A loop aspartate, with a glycine beside it, marks this site on a C40 family peptidase from Escherichia coli. The binder is a 114-residue nanobody.

Target sequence: LLRQKQKKLIMLPSETMIWQPEFTDKTLSRKPGAVHSDHLHNITEVAIHRLEQQLGKPYVWGGTRPDQGFDCSGLVFYAYNKILEAKLPRTANEMYHYRRATIVANNDLRRGDLLFFHIHSREIADHMGVYLGDGQFIESPRTGETIRVSQLAEPFWQDHFLGARRILTEETIL

Starting binder: QVQLVETGGGLVQPGGSLRLSCTASGFLSDNSIVTWYRQAPGKQRELVAVIYSSGGSTNYTDSVRGRFTISRDNTKNMVYLQMNSLKPEDTAVYYCNVVGNSSWGQGTQVTVSS

Modelled complex:
Amino acid sequence: LLRQKQKKLIMLPSETMIWQPEFTDKTLSRKPGAVHSDHLHNITEVAIHRLEQQLGKPYVWGGTRPDQGFDCSGLVFYAYNKILEAKLPRTANEMYHYRRATIVANNDLRRGDLLFFHIHSREIADHMGVYLGDGQFIESPRTGETIRVSQLAEPFWQDHFLGARRILTEETIL
Amino acid sequence: QVQLVETGGGLVQPGGSLRLSCTASGFLSDNSIVTWYRQAPGKQRELVAVIYSSGGSTNYTDSVRGRFTISRDNTKNMVYLQMNSLKPEDTAVYYCNVVGNSSWGQGTQVTVSS
């Protein structure tokens, strides 16, 4: 019987995530699979925590740093790229078409998935955010506004939703 | 794409109750987010209620909180909206959908009038 440890705030880089034997009170199995399952969950929560720490900071075109502010994809670029083997590209549309990210069916959204929208163009993913679960996503919306949590079911977001991508997997994280 | 059919609307007096049903074609996954919206003439479609997963949490717009209850039965591909203590301002065409689905049903008319 494999035992999963209670999740706690976990510091990056990945070597801390890989070598956390203190969360295993007893060694019931040495199978790698149980450790990998906990690792993906822990990494996902680290990324989400990094996003949530940016709530209330300003939208800044081209921004990628907490002391500067963020545009929509800059927020995701900041939160995800230290935990991924390969870096995400910089723009929302490039992330939408990124080959290392899995296409996610609209009825199978999970916490940490990237959500994409077409606000000004029918063909281009020109806005994005990160799904938090329970229909919520975090986003850096536009000039003059701040990073916030939004509801995917609101008609505006429902009407402009383009699709979802999953980049956080066992194969893609450090 | 999921196709949706709304039923159960009708004419009812203030204070009355109705139960709306939403039948989905195909499979509703446990992770699907199912919503009810309404649209009165000349107004924009507004969110009424949402259920986030099978057996999951719910949320409601403030004007219906405490009066309406959303529920789902994925084994039957059904979602329901129990509407109690109906008011004239609840008069609208009601639509259900799965979040992210671009296909809309015809809706079901609810009219609250004496």

Every structure and binding effect here is computed, not measured. Numbering runs sequentially along each chain, without an antibody scheme; residues cited above 101 are always the target's. The parent sequence is the best design so far, and changes only when a candidate beats it.

## Candidate 1

Leucine goes in place of Thr35, a CDR1 residue grazing target Ala153. The modelled complex binds far less tightly than the parent's. No reliable pose emerges; leucine may be too bulky here.

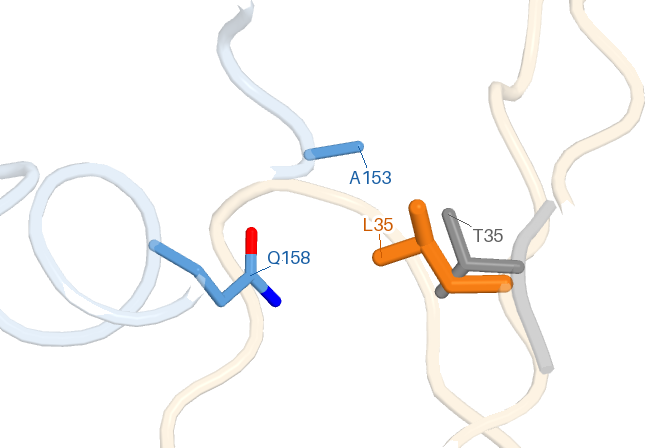
Leucine (orange) in place of Thr35 (gray), with target Ala153 and Gln158 (blue). Only one of the repeated predictions is pictured each time, with dashes for its possible hydrogen bonds; the text goes by what most predictions agree on, which may be fewer bonds.

## Candidate 2

Proline replaces CDR2's Ser57, which brushes target Asp134, and arginine replaces CDR3's Gly100, whose backbone hydrogen-bonds to Asn106 and Gln158. Per the model, binding moves sharply downward. The pose is uncertain; proline's rigidity or arginine's bulk could be responsible.

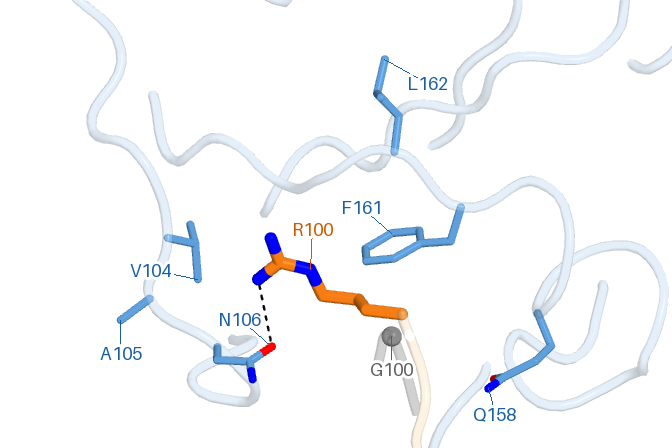
Arginine in place of Gly100, with target Asn106, Gln158 and Phe161.

## Candidate 3

Lysine goes in place of CDR1's Ser32, which grazes target Asn107, and phenylalanine in place of CDR2's Tyr52, which rests against Asp134 and Gly135. Predicted binding goes down steeply. Without a dependable pose, contacts cannot implicate either the added charge or the lost hydroxyl.

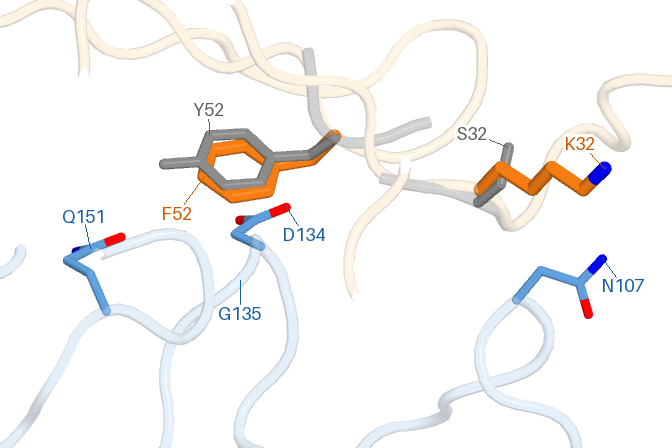
Lysine and phenylalanine in place of Ser32 and Tyr52, with target Asn107, Asp134 and Gly135.

## Candidate 4

In CDR1, phenylalanine replaces Ser29, which hydrogen-bonds to target Asn107's backbone, and valine replaces Ile33, which leans on Tyr131. The complex is expected to bind much less tightly. Its geometry is unresolved, and either substitution could be the cause.

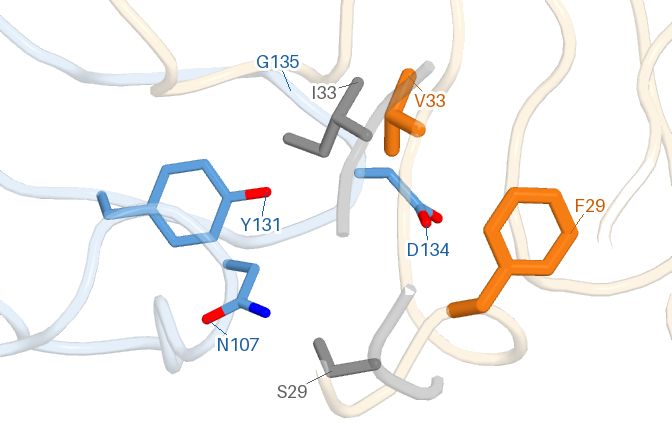
Phenylalanine and valine in place of Ser29 and Ile33, with target Asn107 and Tyr131.

## Candidate 5

Tyrosine goes in place of Ser57, which lightly touches target Asp134. Modelled binding moves downward. Tyrosine finds no lasting partner, suggesting a ring fits poorly beside the aspartate.

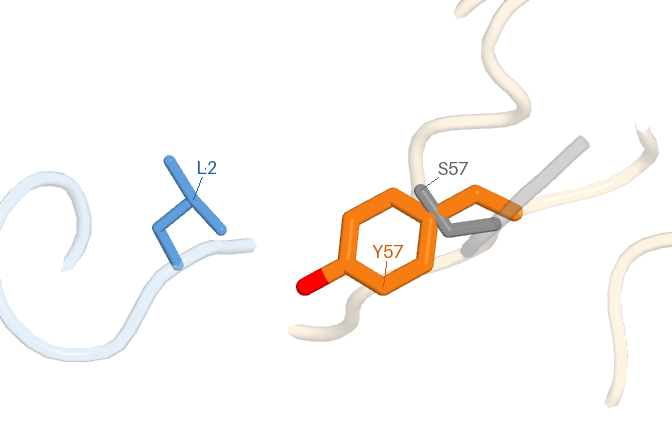
Tyrosine in place of Ser57, with target Leu2 and the parent overlaid on the new pose.

## Candidate 6

Glutamate goes in place of Tyr52, which lies against target Asp134 and Gly135. Predicted binding goes far down. No trustworthy pose results; repulsion between glutamate and Asp134 is a plausible reason.

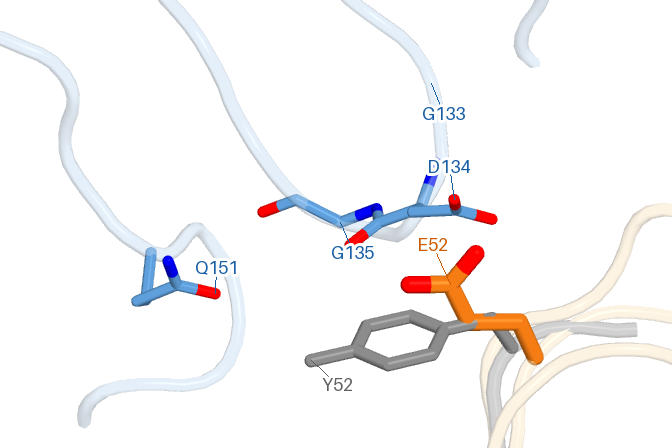
Glutamate in place of Tyr52, overlaid on the parent's pose, with target Asp134 and Gly135.

## Candidate 7

Leucine replaces Ser29, hydrogen-bonded to target Asn107, and threonine replaces Tyr52, set against Asp134 and Gly135. The modelled complex binds more tightly, and both substitutions enter the parent sequence.

Leu29 has no stable contact, while Thr52 still meets Asp134. Binder Thr35 settles against Ala153, and Gly100 loses its bond to Gln158. A smaller residue at 52 may let the binder seat differently, though neither substitution is tested alone.

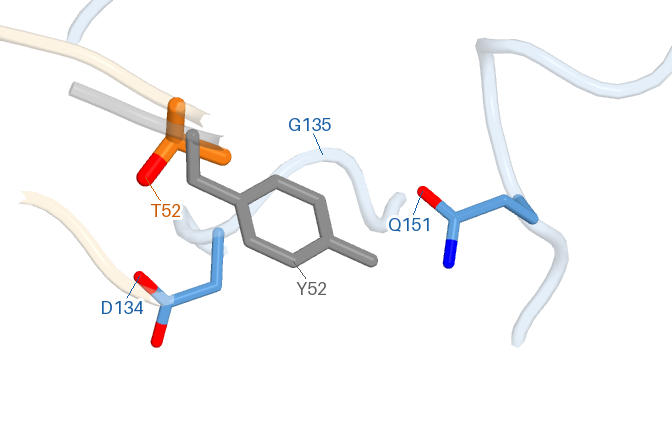
Threonine in place of Tyr52, with target Asp134, Gly135 and Gln151.

## Candidate 8

Glutamine goes in place of Gly100, now just skimming target Asn106, Gln158 and Phe161. Per the model, binding moves steeply downward. As with arginine, the pose is uncertain, suggesting little room for a long side chain.

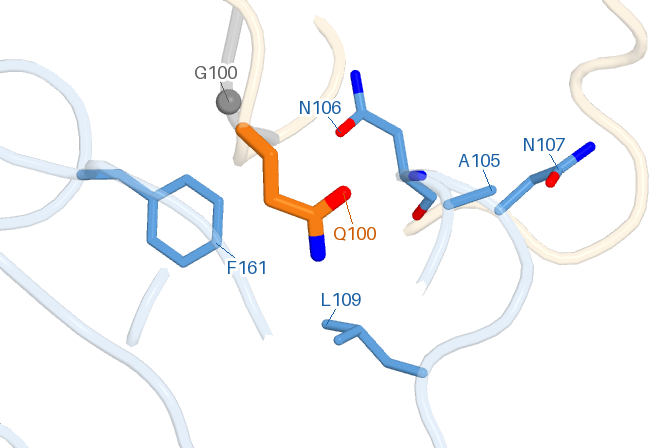
Glutamine in place of Gly100, with target Asn106, Leu109 and Phe161.

## Candidate 9

Leucine goes in place of CDR3's Asn101, whose backbone hydrogen-bonds to target Gln158. Predicted binding goes down sharply. Leucine only grazes Asn106 and Gln158, and the bond disappears; asparagine may support the loop shape that presents this backbone.

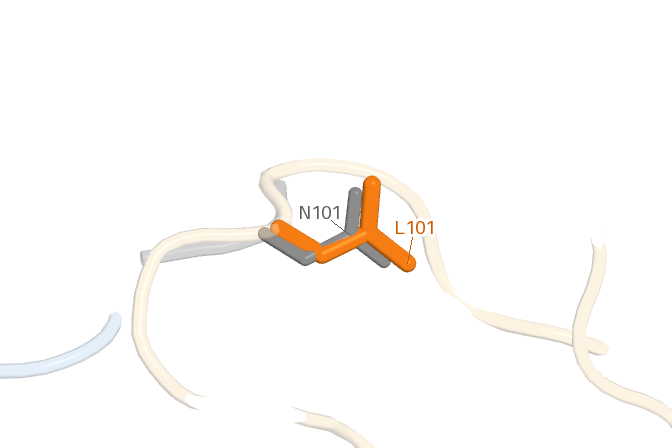
Leucine in place of Asn101, with the parent overlaid on the new pose and no target residue near enough to draw.

## Candidate 10

Glutamine goes in place of CDR2's Val50, which sits against target Ala153. The modelled complex binds less tightly. Gln50 merely brushes Gln151 and Ala153, and binder Ser57 loses the parent's hydrogen bond to Asp134. New contacts from binder Tyr37 and Gly100 apparently fail to compensate.

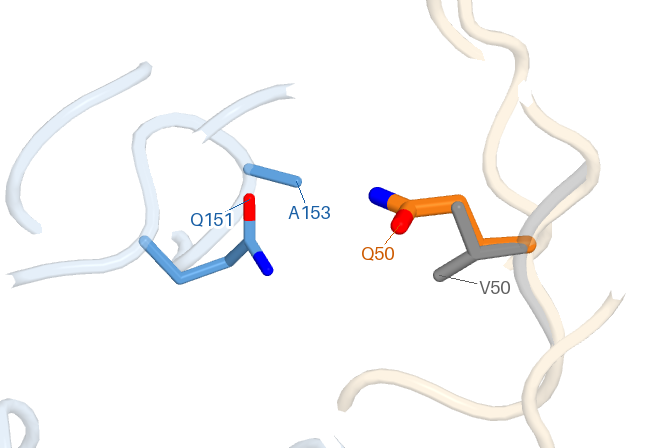
Glutamine in place of Val50, with target Gln151 and Ala153 and the parent overlaid on the new pose.

## Candidate 11

Isoleucine and arginine replace CDR1's Phe27 and Asn31, both grazing target Asn107; tyrosine replaces Asn101, bonded to Gln158. Computed binding moves far downward.

Ile27 presses against Asn107, and Arg31 forms a salt bridge with Asp108 but approaches positively charged Arg110. Tyr101 loses the backbone bond, as leucine does, which may outweigh the gains.

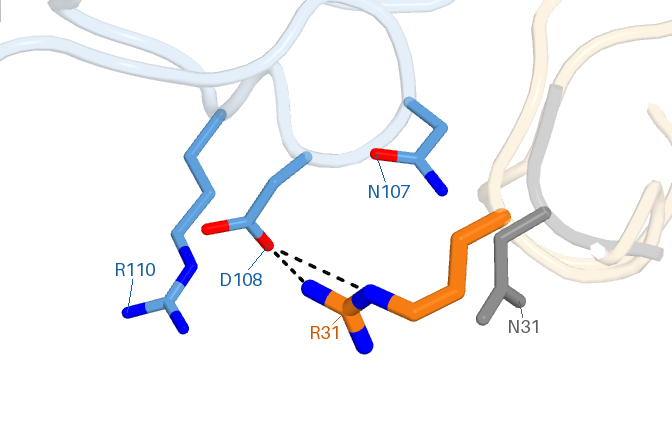
Arginine in place of Asn31, with target Asn107, Asp108 and Arg110.

## Candidate 12

Valine alone goes in place of Ile33, which leans on target Tyr131. Predicted binding goes down steeply. The pose shifts, Val33 meets Asp134 instead, and binder Ser57 loses its hydrogen bond, although contacts appear elsewhere. Isoleucine's extra carbon probably helps it reach the ring and position the binder.

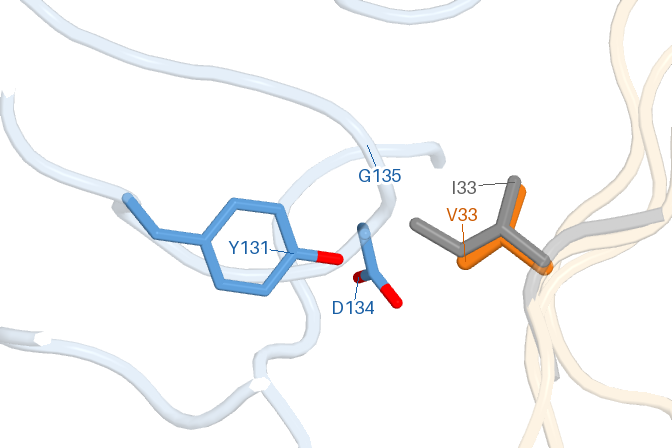
Valine in place of Ile33, with target Tyr131 and Asp134 and the parent overlaid on the new pose.

## Candidate 13

Tyrosine replaces Phe27, brushing target Asn107; aspartate replaces Ser57, hydrogen-bonded to Asp134; and proline replaces CDR3's Val98, backbone-bonded to Gln158. The modelled complex binds far less tightly. Contacts at 27 and 98 persist, so the likeliest cause is Asp57, which trades a hydrogen bond for negative charge beside Asp134.

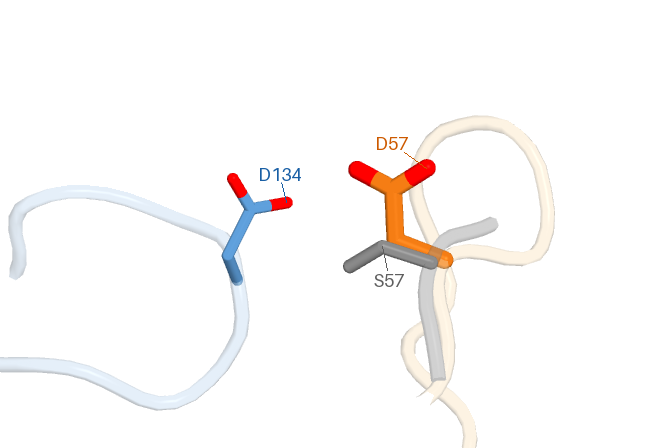
Aspartate in place of Ser57, with target Asp134.

## Candidate 14

Valine replaces Phe27, brushing target Asn107; alanine replaces Thr52, against Asp134; and tyrosine replaces CDR2's Asn59, grazing Gln151. Per the model, binding moves upward, and all three enter the parent sequence.

Val27 and Ala52 keep similar contacts, while Tyr59 lies against Gln151. The ring's broader surface may explain the gain, though its effect is not isolated.

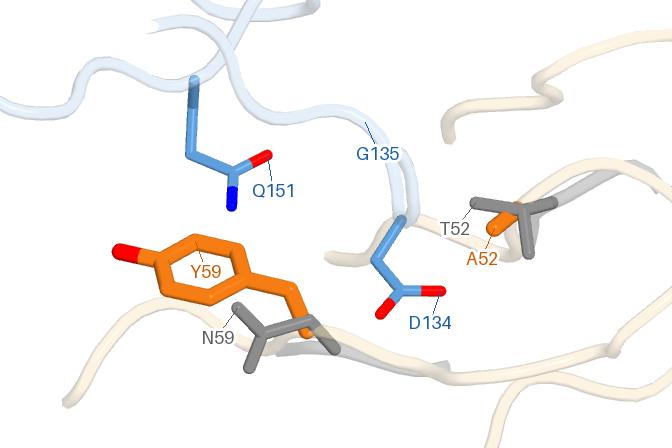
Alanine and tyrosine in place of Thr52 and Asn59, with target Asp134, Gly135 and Gln151.

## Candidate 15

Tyrosine goes in place of Val50, now scarcely reaching target Gln151 and Ala153. Predicted binding goes up, and the substitution carries forward.

Tyr50 covers Asp134, Gly135, Gln151 and Ala153, hydrogen-bonding to Gln151 and the Asp134 backbone. Binder Tyr37 also closes against Ala153. A rigid ring with a polar tip seems to span this patch as neither short valine nor flexible glutamine can.

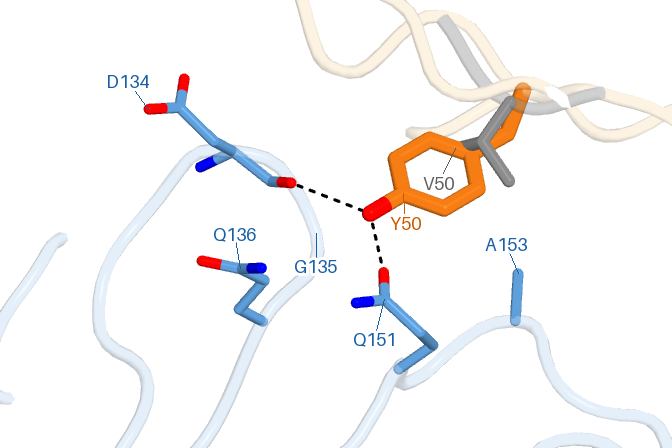
Tyrosine in place of Val50, with target Asp134, Gly135, Gln151 and Ala153.

## Candidate 16

Glutamines go in place of Ser32, skimming target Asn107, and Val98, backbone-bonded to Gln158. The modelled complex binds less tightly. Gln32 rests on Asn107, Gln98 keeps its bond, and CDR3 gains backbone bonds. However, binder Ile33 leaves Tyr131, which may cost more.

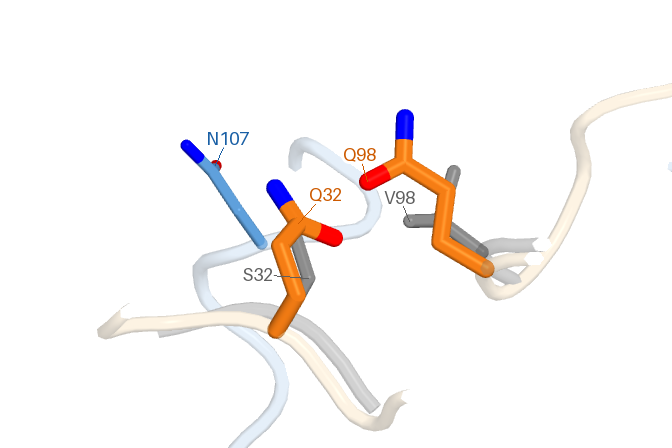
Glutamines in place of Ser32 and Val98, with target Asn107.

## Candidate 17

Valine replaces Ile33, against target Tyr131; asparagines replace CDR2's Gly56, without a regular partner, and Tyr59, against Gln151. Computed binding moves sharply downward.

Val33 only grazes Tyr131 and Gly135, neither asparagine holds a contact, and binder Tyr37 and Tyr50 lose some packing. Valine, already unfavorable alone, probably contributes.

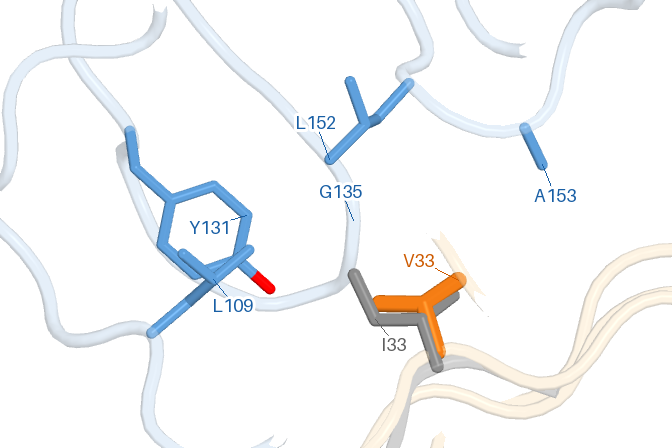
Valine in place of Ile33, with target Tyr131, Gly135 and Leu152.

## Candidate 18

Phenylalanine replaces Val27, now without stable contact; valine replaces Tyr50, which bridges target Asp134 and Gln151; and threonine replaces Ser57, hydrogen-bonded to Asp134. Predicted binding goes down.

Phe27 brushes Asn107 and Thr57 keeps the bond, but Val50 reaches only Ala153, and binder Tyr59 leaves Gln151. Losing Tyr50's network is the likeliest explanation.

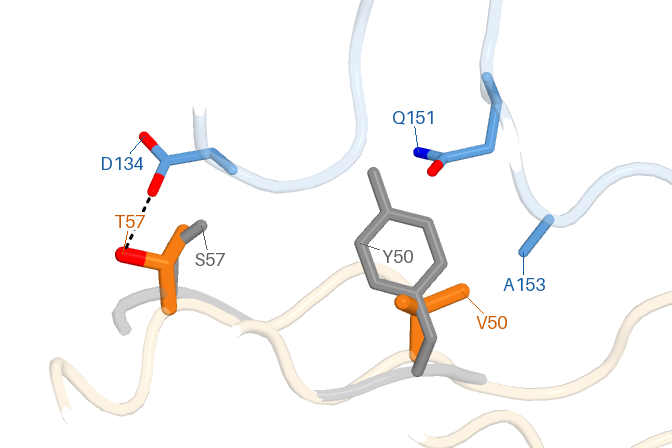
Valine and threonine in place of Tyr50 and Ser57, with target Asp134, Gln151 and Ala153 and the parent overlaid on the new pose.

## The resulting design

Candidate 15 is best overall, with predicted binding far above the starting design's. It carries the substituted residues Val27, Leu29, Tyr50, Ala52 and Tyr59, and its interface is confidently modelled.

Final binder: QVQLVETGGGLVQPGGSLRLSCTASGVLLDNSIVTWYRQAPGKQRELVAYIASSGGSTYYTDSVRGRFTISRDNTKNMVYLQMNSLKPEDTAVYYCNVVGNSSWGQGTQVTVSS

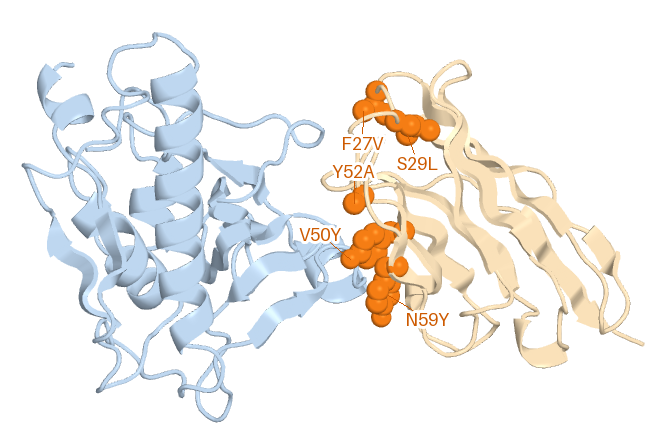
The final complex, with the target pale blue, the binder pale orange and substituted side chains as orange spheres.

The predictions favor tyrosine at binder position 50, bridging target Asp134 and Gln151, and isoleucine at 33, reaching Tyr131. Around Asp134 they favor a small hydroxyl side chain at 57. A small residue at 52 and tyrosine at 59 also appear suitable, though supported only in combinations. Binder Thr35 and framework Tyr37 and Leu47 surround target Ala153. In CDR3, Val99 supplies nonpolar contact with Leu152 and Phe161, while the Val98 and Asn101 backbones hold Gln158.

The predictions argue against acidic residues near Asp134, shortening Ile33, leucine at 35, long side chains at 100, and bulky hydrophobic replacements for Asn101.